The target is a DUF538 family protein from commelinids.

Target sequence: MGNLKECSGRRLDVNRSGAEVFTELCEVKAREFLVELGLPDGVLPLPSVEEVGYNRATGFVWLRQGQSGGLTHTFDAIGKQVWYATEVTAMVERGRMHSMNGVKSKEMLIWVTISDIVVSPSGTKIVFRTPAGLGRAFPVSAFQLNPPAPEGEAKVSEEDAAAAATTN

Starting minibinder sequence: NKLAKEIVKQAYAIYKEAKSKLPENPSRKQVYHSIEYIDFSLADRFAEIKKNLKDEKEIKALKKLFKSLAKIIARELLKKYGIIQ

Structure prediction before any mutation:
Amino acid sequence: MGNLKECSGRRLDVNRSGAEVFTELCEVKAREFLVELGLPDGVLPLPSVEEVGYNRATGFVWLRQGQSGGLTHTFDAIGKQVWYATEVTAMVERGRMHSMNGVKSKEMLIWVTISDIVVSPSGTKIVFRTPAGLGRAFPVSAFQLNPPAPEGEAKVSEEDAAAAATTN
Amino acid sequence: NKLAKEIVKQAYAIYKEAKSKLPENPSRKQVYHSIEYIDFSLADRFAEIKKNLKDEKEIKALKKLFKSLAKIIARELLKKYGIIQ
């Protein structure tokens, strides 16, 4: 049972109630759910995870690191810095994380909150999106732990461009 | 040079567009969202121009220019709406 601590009788955290919770092999478990959902297995590159929860009924996930202050990771292939809080939460579905908390991306000067990560319909691009609906597409390979050998020049599809431009 | 001049023009256009979306007396939250939009837009433009460059010294200089423009514009908005001196 390692489930959520119950709150006062007037408030329940339904997203954590009934979740599968892991405190061992957390990095492996996180990679497994990413692959299952069609997300790149290196998009949450946290080296020291103490707890992973996944509620399959609601789609809620959380990852809690052991160190305070979070982690800044650089995705070398694209030179992109992403910060991950001590606890990262999200709602997941096939090819998508949304309602994210605890993830920020470095733009020109500032760290902007990332609310959505979406794999394009072609499967070759992943879009990082802000709460304001601003999105930028990157190759999925930049977020894979073992990326495939570089393919030749990949066509940018209209679907990928449309996904990057979509706002909500 | 010619590229730098064009980039300054584009940065100014981004600034004007973002400012035009603000009401007469914007909240602090609205001003910060406008700055976030500008910073994101400059980063996007930098990434597009970078695709056509191979020289690492030139890319570094370009990044420095975009960072400078982002700082200038953010300060101008914060001063305009009384958030900083």

All structures and outcomes here are computed predictions, not measurements.

The first variant is Phe66Ile, in helix 3 of the binder, where Phe66 rests against the target's Met108. For this change, the model expects binding to hold. Ile66 keeps the contact, which suggests that an aromatic ring is not needed here. The starting design remains the baseline, the best design so far and the one each variant is made from.

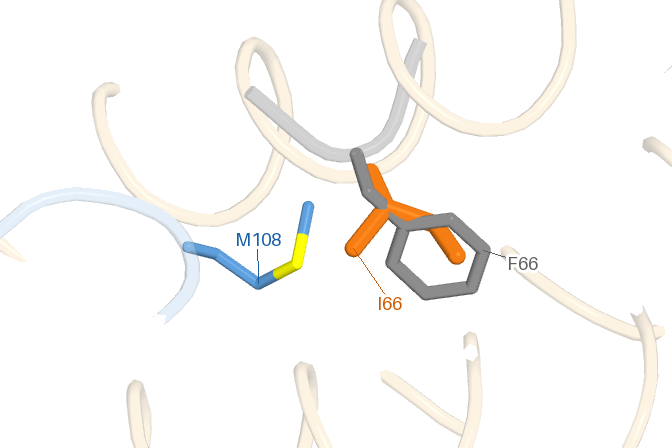
Phe66Ile beside target Met108, with the old side chain in gray, the new one in orange and the target in blue. These views use one predicted model apiece and draw its polar contacts as dashes; the text counts only contacts that most of the models share.

Ala43Asp changes a helix 2 residue that lies against the target's Glu107 and Met108. The change is predicted to make the binder bind the target worse, and it is not kept. The model cannot place this variant with confidence. A likely reason is that aspartate brings extra bulk and a negative charge next to the acidic Glu107.

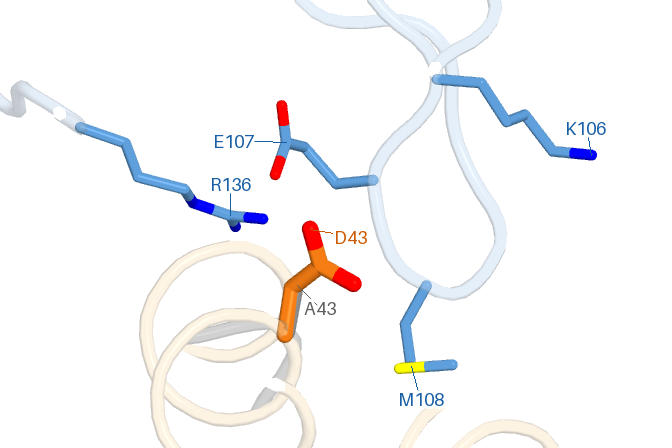
Ala43Asp laid onto the baseline's pose, with target Lys106, Glu107, Met108 and Arg136.

Asp39Lys reverses a charge in helix 2. Asp39 sits against the target's Met108, Leu109 and Ile110 and hydrogen-bonds to their backbone. With this change, the complex is expected to be far less stable, so Asp39 stays. No reliable binding geometry emerges. Lysine cannot accept hydrogen bonds from backbone NH groups as a carboxylate can, and it is probably too long for a site so close to the target's main chain.

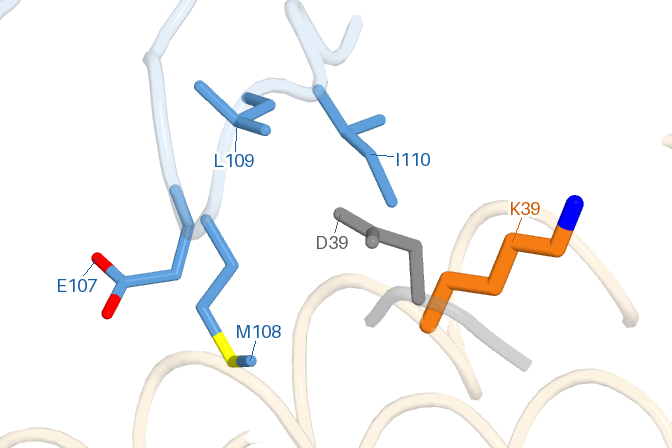
Asp39Lys with target Glu107, Met108, Leu109 and Ile110.

Glu36His alters a helix 2 residue that touches Ile110 and Val112 on a target strand. One would expect this variant to bind more weakly than the baseline, and it is set aside. Its placement on the target is uncertain. The stiff histidine ring may be unable to follow the strand as the flexible glutamate does.

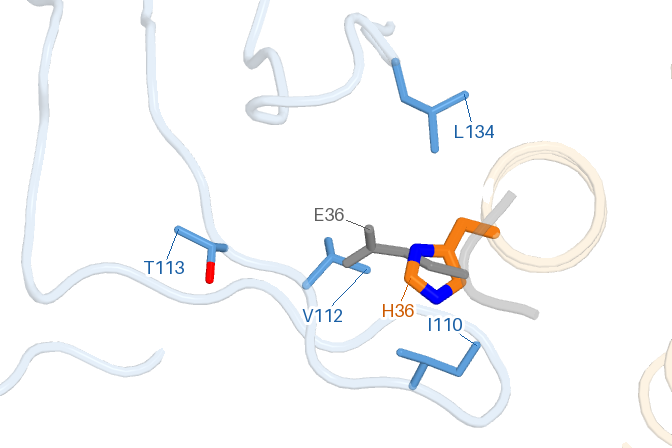
Glu36His with target Ile110, Val112, Thr113 and Leu134.

Phe66Ala removes the helix 3 ring that meets the target's Met108. The prediction is a binder on par with the baseline, which stays as it is. Ala66 still touches Met108, and the binder's Lys67 now does too. Taken with the isoleucine result, this suggests that bulk at position 66 contributes little.

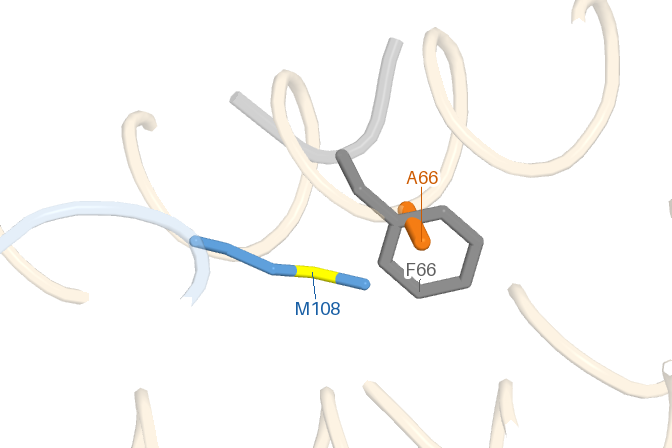
Phe66Ala beside target Met108.

Phe46Trp enlarges a helix 2 ring that also contacts the target's Met108. In the model, the variant performs like the baseline, and it is not carried forward. Trp46 keeps the contact, and the binder's Lys67 again reaches Met108. There seems to be room for a larger ring, but no reward for it.

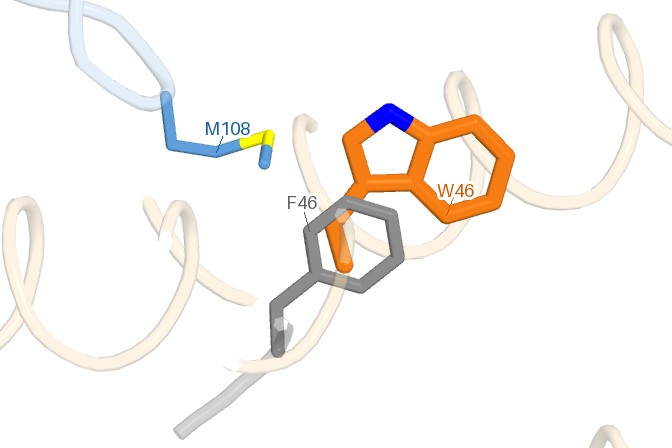
Phe46Trp beside target Met108.

Lys71Glu reverses the charge of a helix 3 residue lying against the target's Leu109. The model expects binding to stay about level, and Lys71 is retained. Glu71 touches the same leucine. The contact probably runs through the hydrocarbon stem that both side chains have, leaving the charge at the tip unimportant.

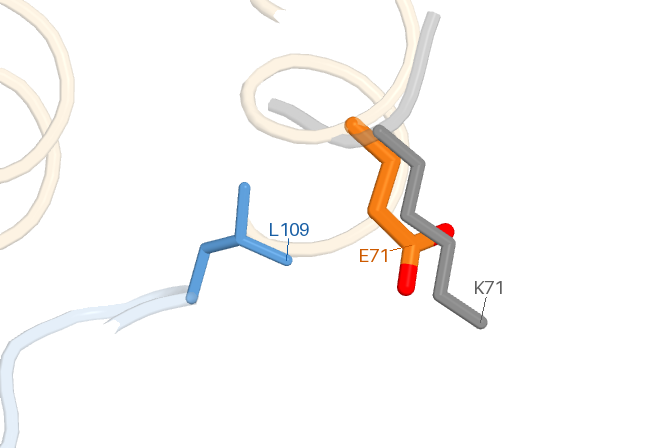
Lys71Glu beside target Leu109.

Asp39Leu puts a hydrophobic side chain in place of the aspartate that bonds to the target backbone from Met108 to Ile110. This is predicted to make binding far worse, and the change is dropped. The model finds no dependable arrangement for the complex. Leucine gives up the side-chain hydrogen bonds and, being bulkier, probably crowds the polar backbone as well.

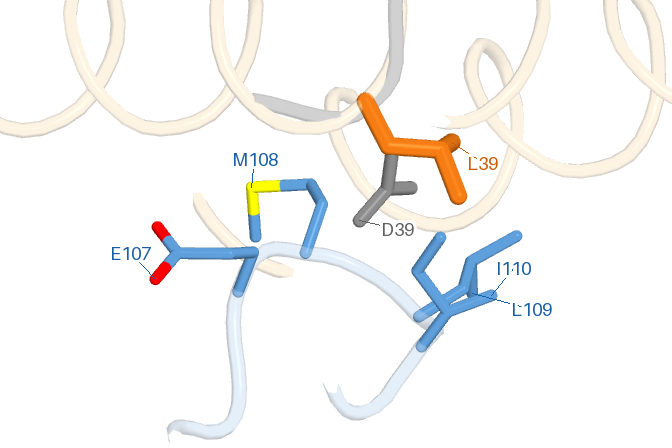
Asp39Leu laid onto the baseline's pose, with target Glu107, Met108, Leu109 and Ile110.

Phe46Ser swaps the helix 2 ring on the target's Met108 for a small polar group. If the binder takes this change, the modelled complex is less stable, so Phe46 stays. The variant has no well-defined position on the target. Since tryptophan is tolerated and serine is not, position 46 seems to need a large nonpolar surface to cover the methionine.

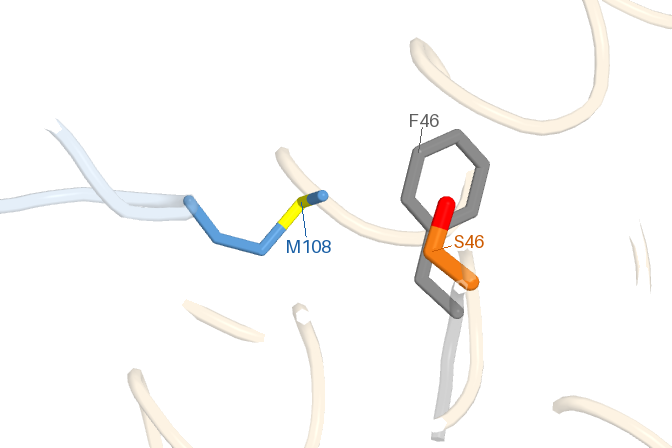
Phe46Ser beside target Met108.

Lys67Glu reverses the charge of another helix 3 residue that contacts the target's Leu109. One would expect this variant to bind more tightly than the baseline, and it becomes the new baseline. Glu67 touches both Met108 and Leu109. It may fit this loop better, or its charge may suit the surroundings, though no salt bridge appears.

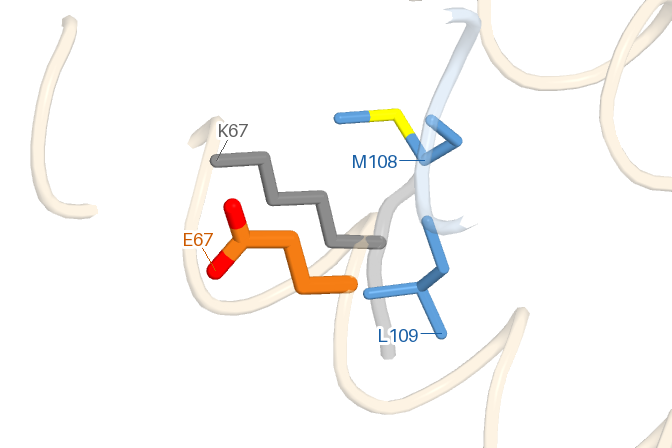
Lys67Glu with target Met108 and Leu109.

Ala47Glu adds an acid to helix 2, at a position with no consistent contact with the target. The prediction is a better binder than the baseline, and the change is carried forward. Glu47 has no steady partner either. Elsewhere, the binder's Phe40 gains contact with target Val112 and Thr130, while binder Ala43, Glu67 and Ala70 lose contact with target Glu107, Leu109 and Met108, respectively. These shifts do not clearly explain the gain.

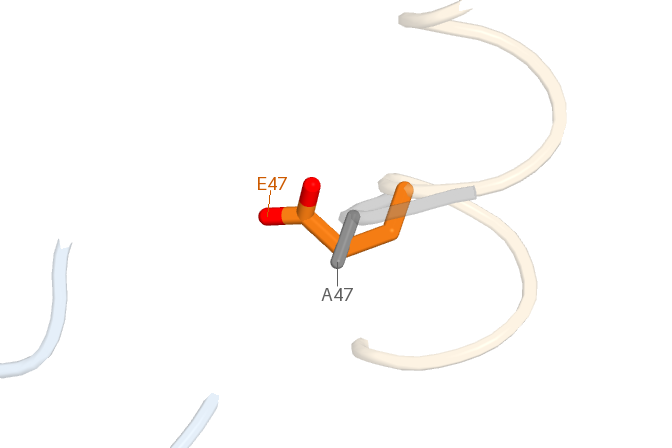
Ala47Glu, with no target residue close enough to be drawn.

His33Glu changes a helix 2 residue that touches Ala132 in a target loop. As modelled, the variant performs like the baseline, which keeps His33. Glu33 makes the same contact. A target alanine offers only a small nonpolar surface, and apparently either side chain can meet it.

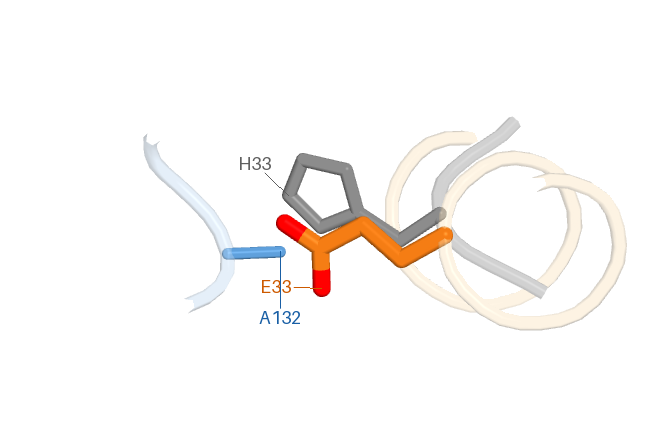
His33Glu beside target Ala132.

Glu67Ile replaces the helix 3 glutamate, which in the current baseline only grazes the target's Met108 and Leu109. The model expects binding to fall sharply, and Glu67 stays. Ile67 rests on Met108, and binder Ala43 regains target Glu107. However, binder His33 leaves target Ala132, and a backbone hydrogen bond between binder Phe40 and target Arg136 is lost. The branched, uncharged side chain may shift how the binder sits, at a cost to distant contacts.

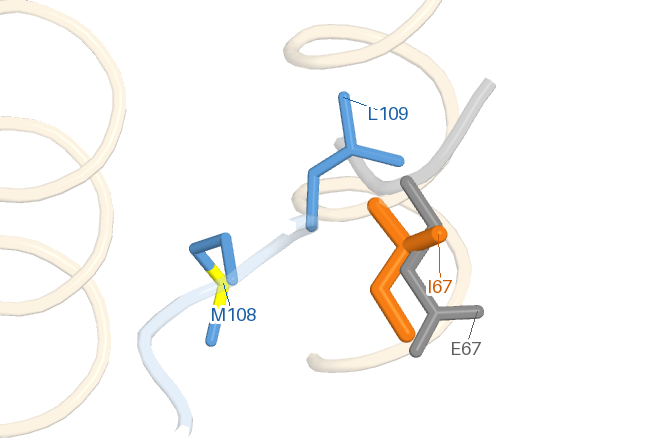
Glu67Ile with target Met108 and Leu109.

Glu67Asp keeps the charge but shortens the side chain that brushes the target's Met108 and Leu109. It is predicted to make the binder bind far worse, and it is not kept. The model cannot settle on a placement. Negative charge alone is evidently not enough. With lysine, isoleucine and aspartate all behind glutamate, length and charge probably matter together, although such light contacts do not explain the size of the losses.

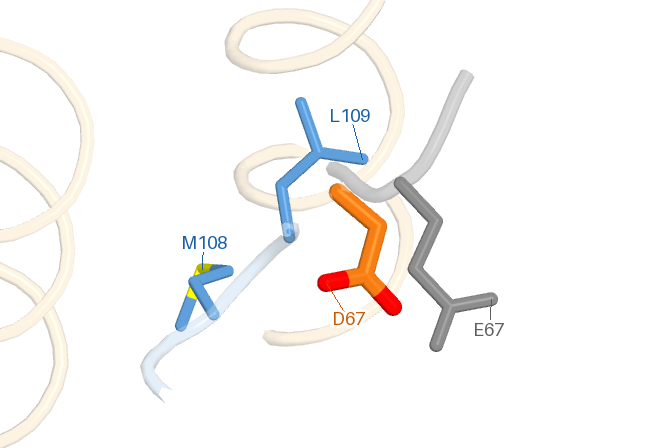
Glu67Asp with target Met108 and Leu109.

Glu36Asp makes the same shortening in helix 2, where Glu36 lies along the target's Ile110 and Val112. With this change, the complex is expected to be far less stable, and the baseline stands. No trustworthy bound structure results. Both aspartate and histidine fall short here, which suggests that the site needs a carboxylate at glutamate's full reach.

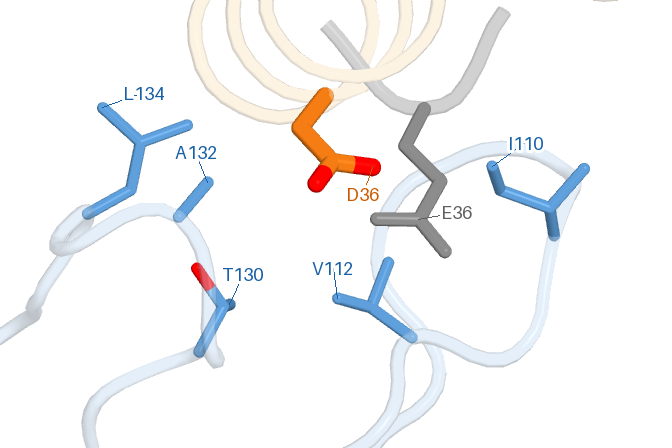
Glu36Asp with target Ile110, Val112, Thr130, Ala132 and Leu134.

Asp39Ala trims to a methyl group the side chain that hydrogen-bonds to the backbone of target Met108, Leu109 and Ile110. One would expect this variant to bind more tightly than the baseline, which it replaces. Ala39 touches only Ile110. The binder's Ile35 now meets Ile110 too, while its Glu36 leaves that residue and hydrogen-bonds to the backbone and side chain of target Thr113. Binder Ala70 loses contact with target Leu109.

Lysine and leucine also remove the aspartate's hydrogen bonds, so size is the likely difference. Alanine may let helix 2 settle against the strand in a way that larger residues block, while avoiding the cost of burying a charge.

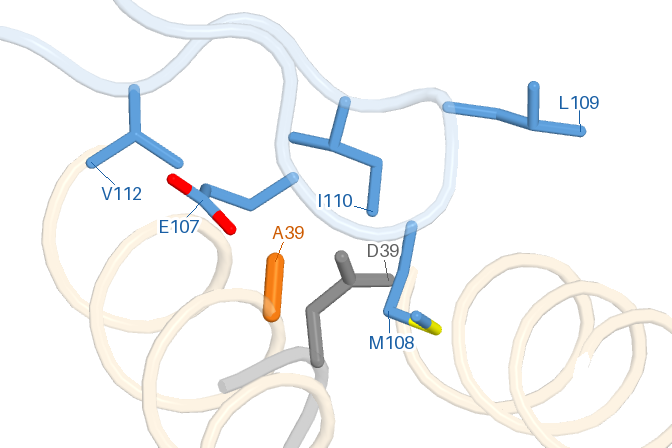
Asp39Ala with target Glu107, Met108, Leu109, Ile110 and Val112.

Ile35Asp puts an acid at the helix 2 position that now leans on the target's Ile110. The prediction is a far poorer binder than the baseline, so Ile35 is retained. Asp35 makes no lasting contact with the target. The likely cost is the hydrophobic pairing of the isoleucines, which a short charged side chain cannot replace.

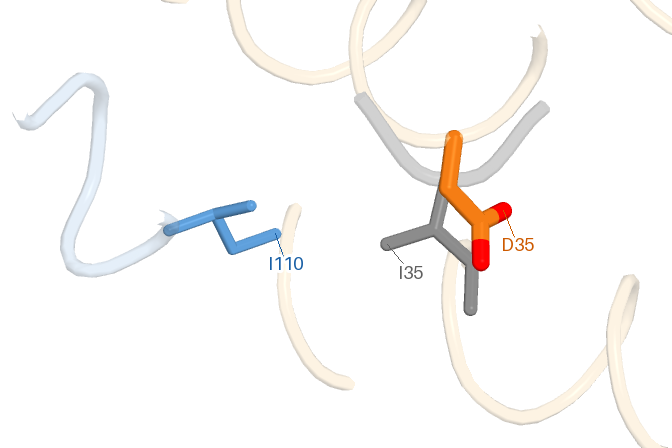
Ile35Asp beside target Ile110.

Asp44Met replaces a helix 2 aspartate that forms a salt bridge with the target's Arg136. In the model, the variant outperforms the baseline by a wide margin, and the change is kept. Met44 lies against target Leu134 and Arg136, and the binder's Glu47 takes over the salt bridge, although the backbone hydrogen bond between binder Phe40 and Arg136 is lost. The gain probably comes from covering the leucine and the arginine's stem with a flexible nonpolar side chain while the arginine's charge still has a partner, one helical turn along.

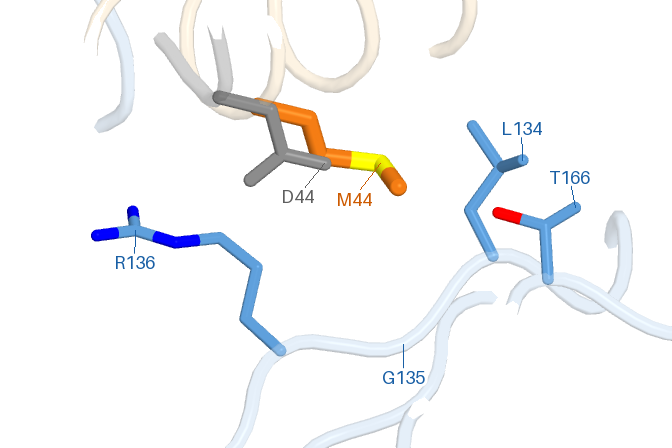
Asp44Met with target Leu134, Gly135, Arg136 and Thr166.

This last variant is the best design overall. It carries Asp39Ala, Asp44Met, Ala47Glu and Lys67Glu, its interface is modelled with confidence, and it is predicted to bind far better than the starting design.

Final sequence: NKLAKEIVKQAYAIYKEAKSKLPENPSRKQVYHSIEYIAFSLAMRFEEIKKNLKDEKEIKALKKLFESLAKIIARELLKKYGIIQ

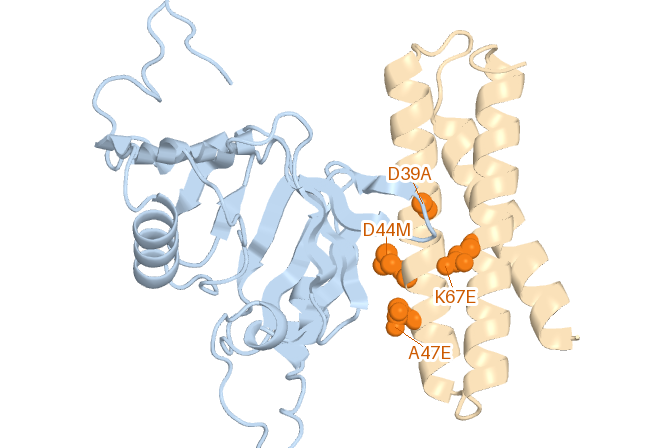
The whole final complex, with the target in pale blue, the binder in pale orange and the side chains that differ from the start as orange spheres.

Against this target, the predictions favor a binder whose helix 2 lays a largely nonpolar face across the strands. Binder Phe40 sits at the center, touching target Glu107, Val112, Thr130, Leu134, Gly135 and Arg136, and binder Tyr37 covers target Ala132 and Leu134, though no variant tests either position. Around them, the preferred binder residues are a hydrophobic Ile35 and a small Ala39 against target Ile110, and a full-length Glu36 reaching target Thr113. Target Arg136 is best met by a nonpolar Met44 alongside it and an acidic Glu47 to pair with its charge.

At the target's Met108 and Leu109 loop, the predictions favor a small Ala43, a large aromatic residue at binder position 46, and glutamate at 67. Binder positions 33, 66 and 71 tolerate the changes tried. The choices to avoid are bulky residues at 39, aspartate at 35 or 43, a small polar residue at 46, and replacing the glutamate at 36 or 67, even with aspartate.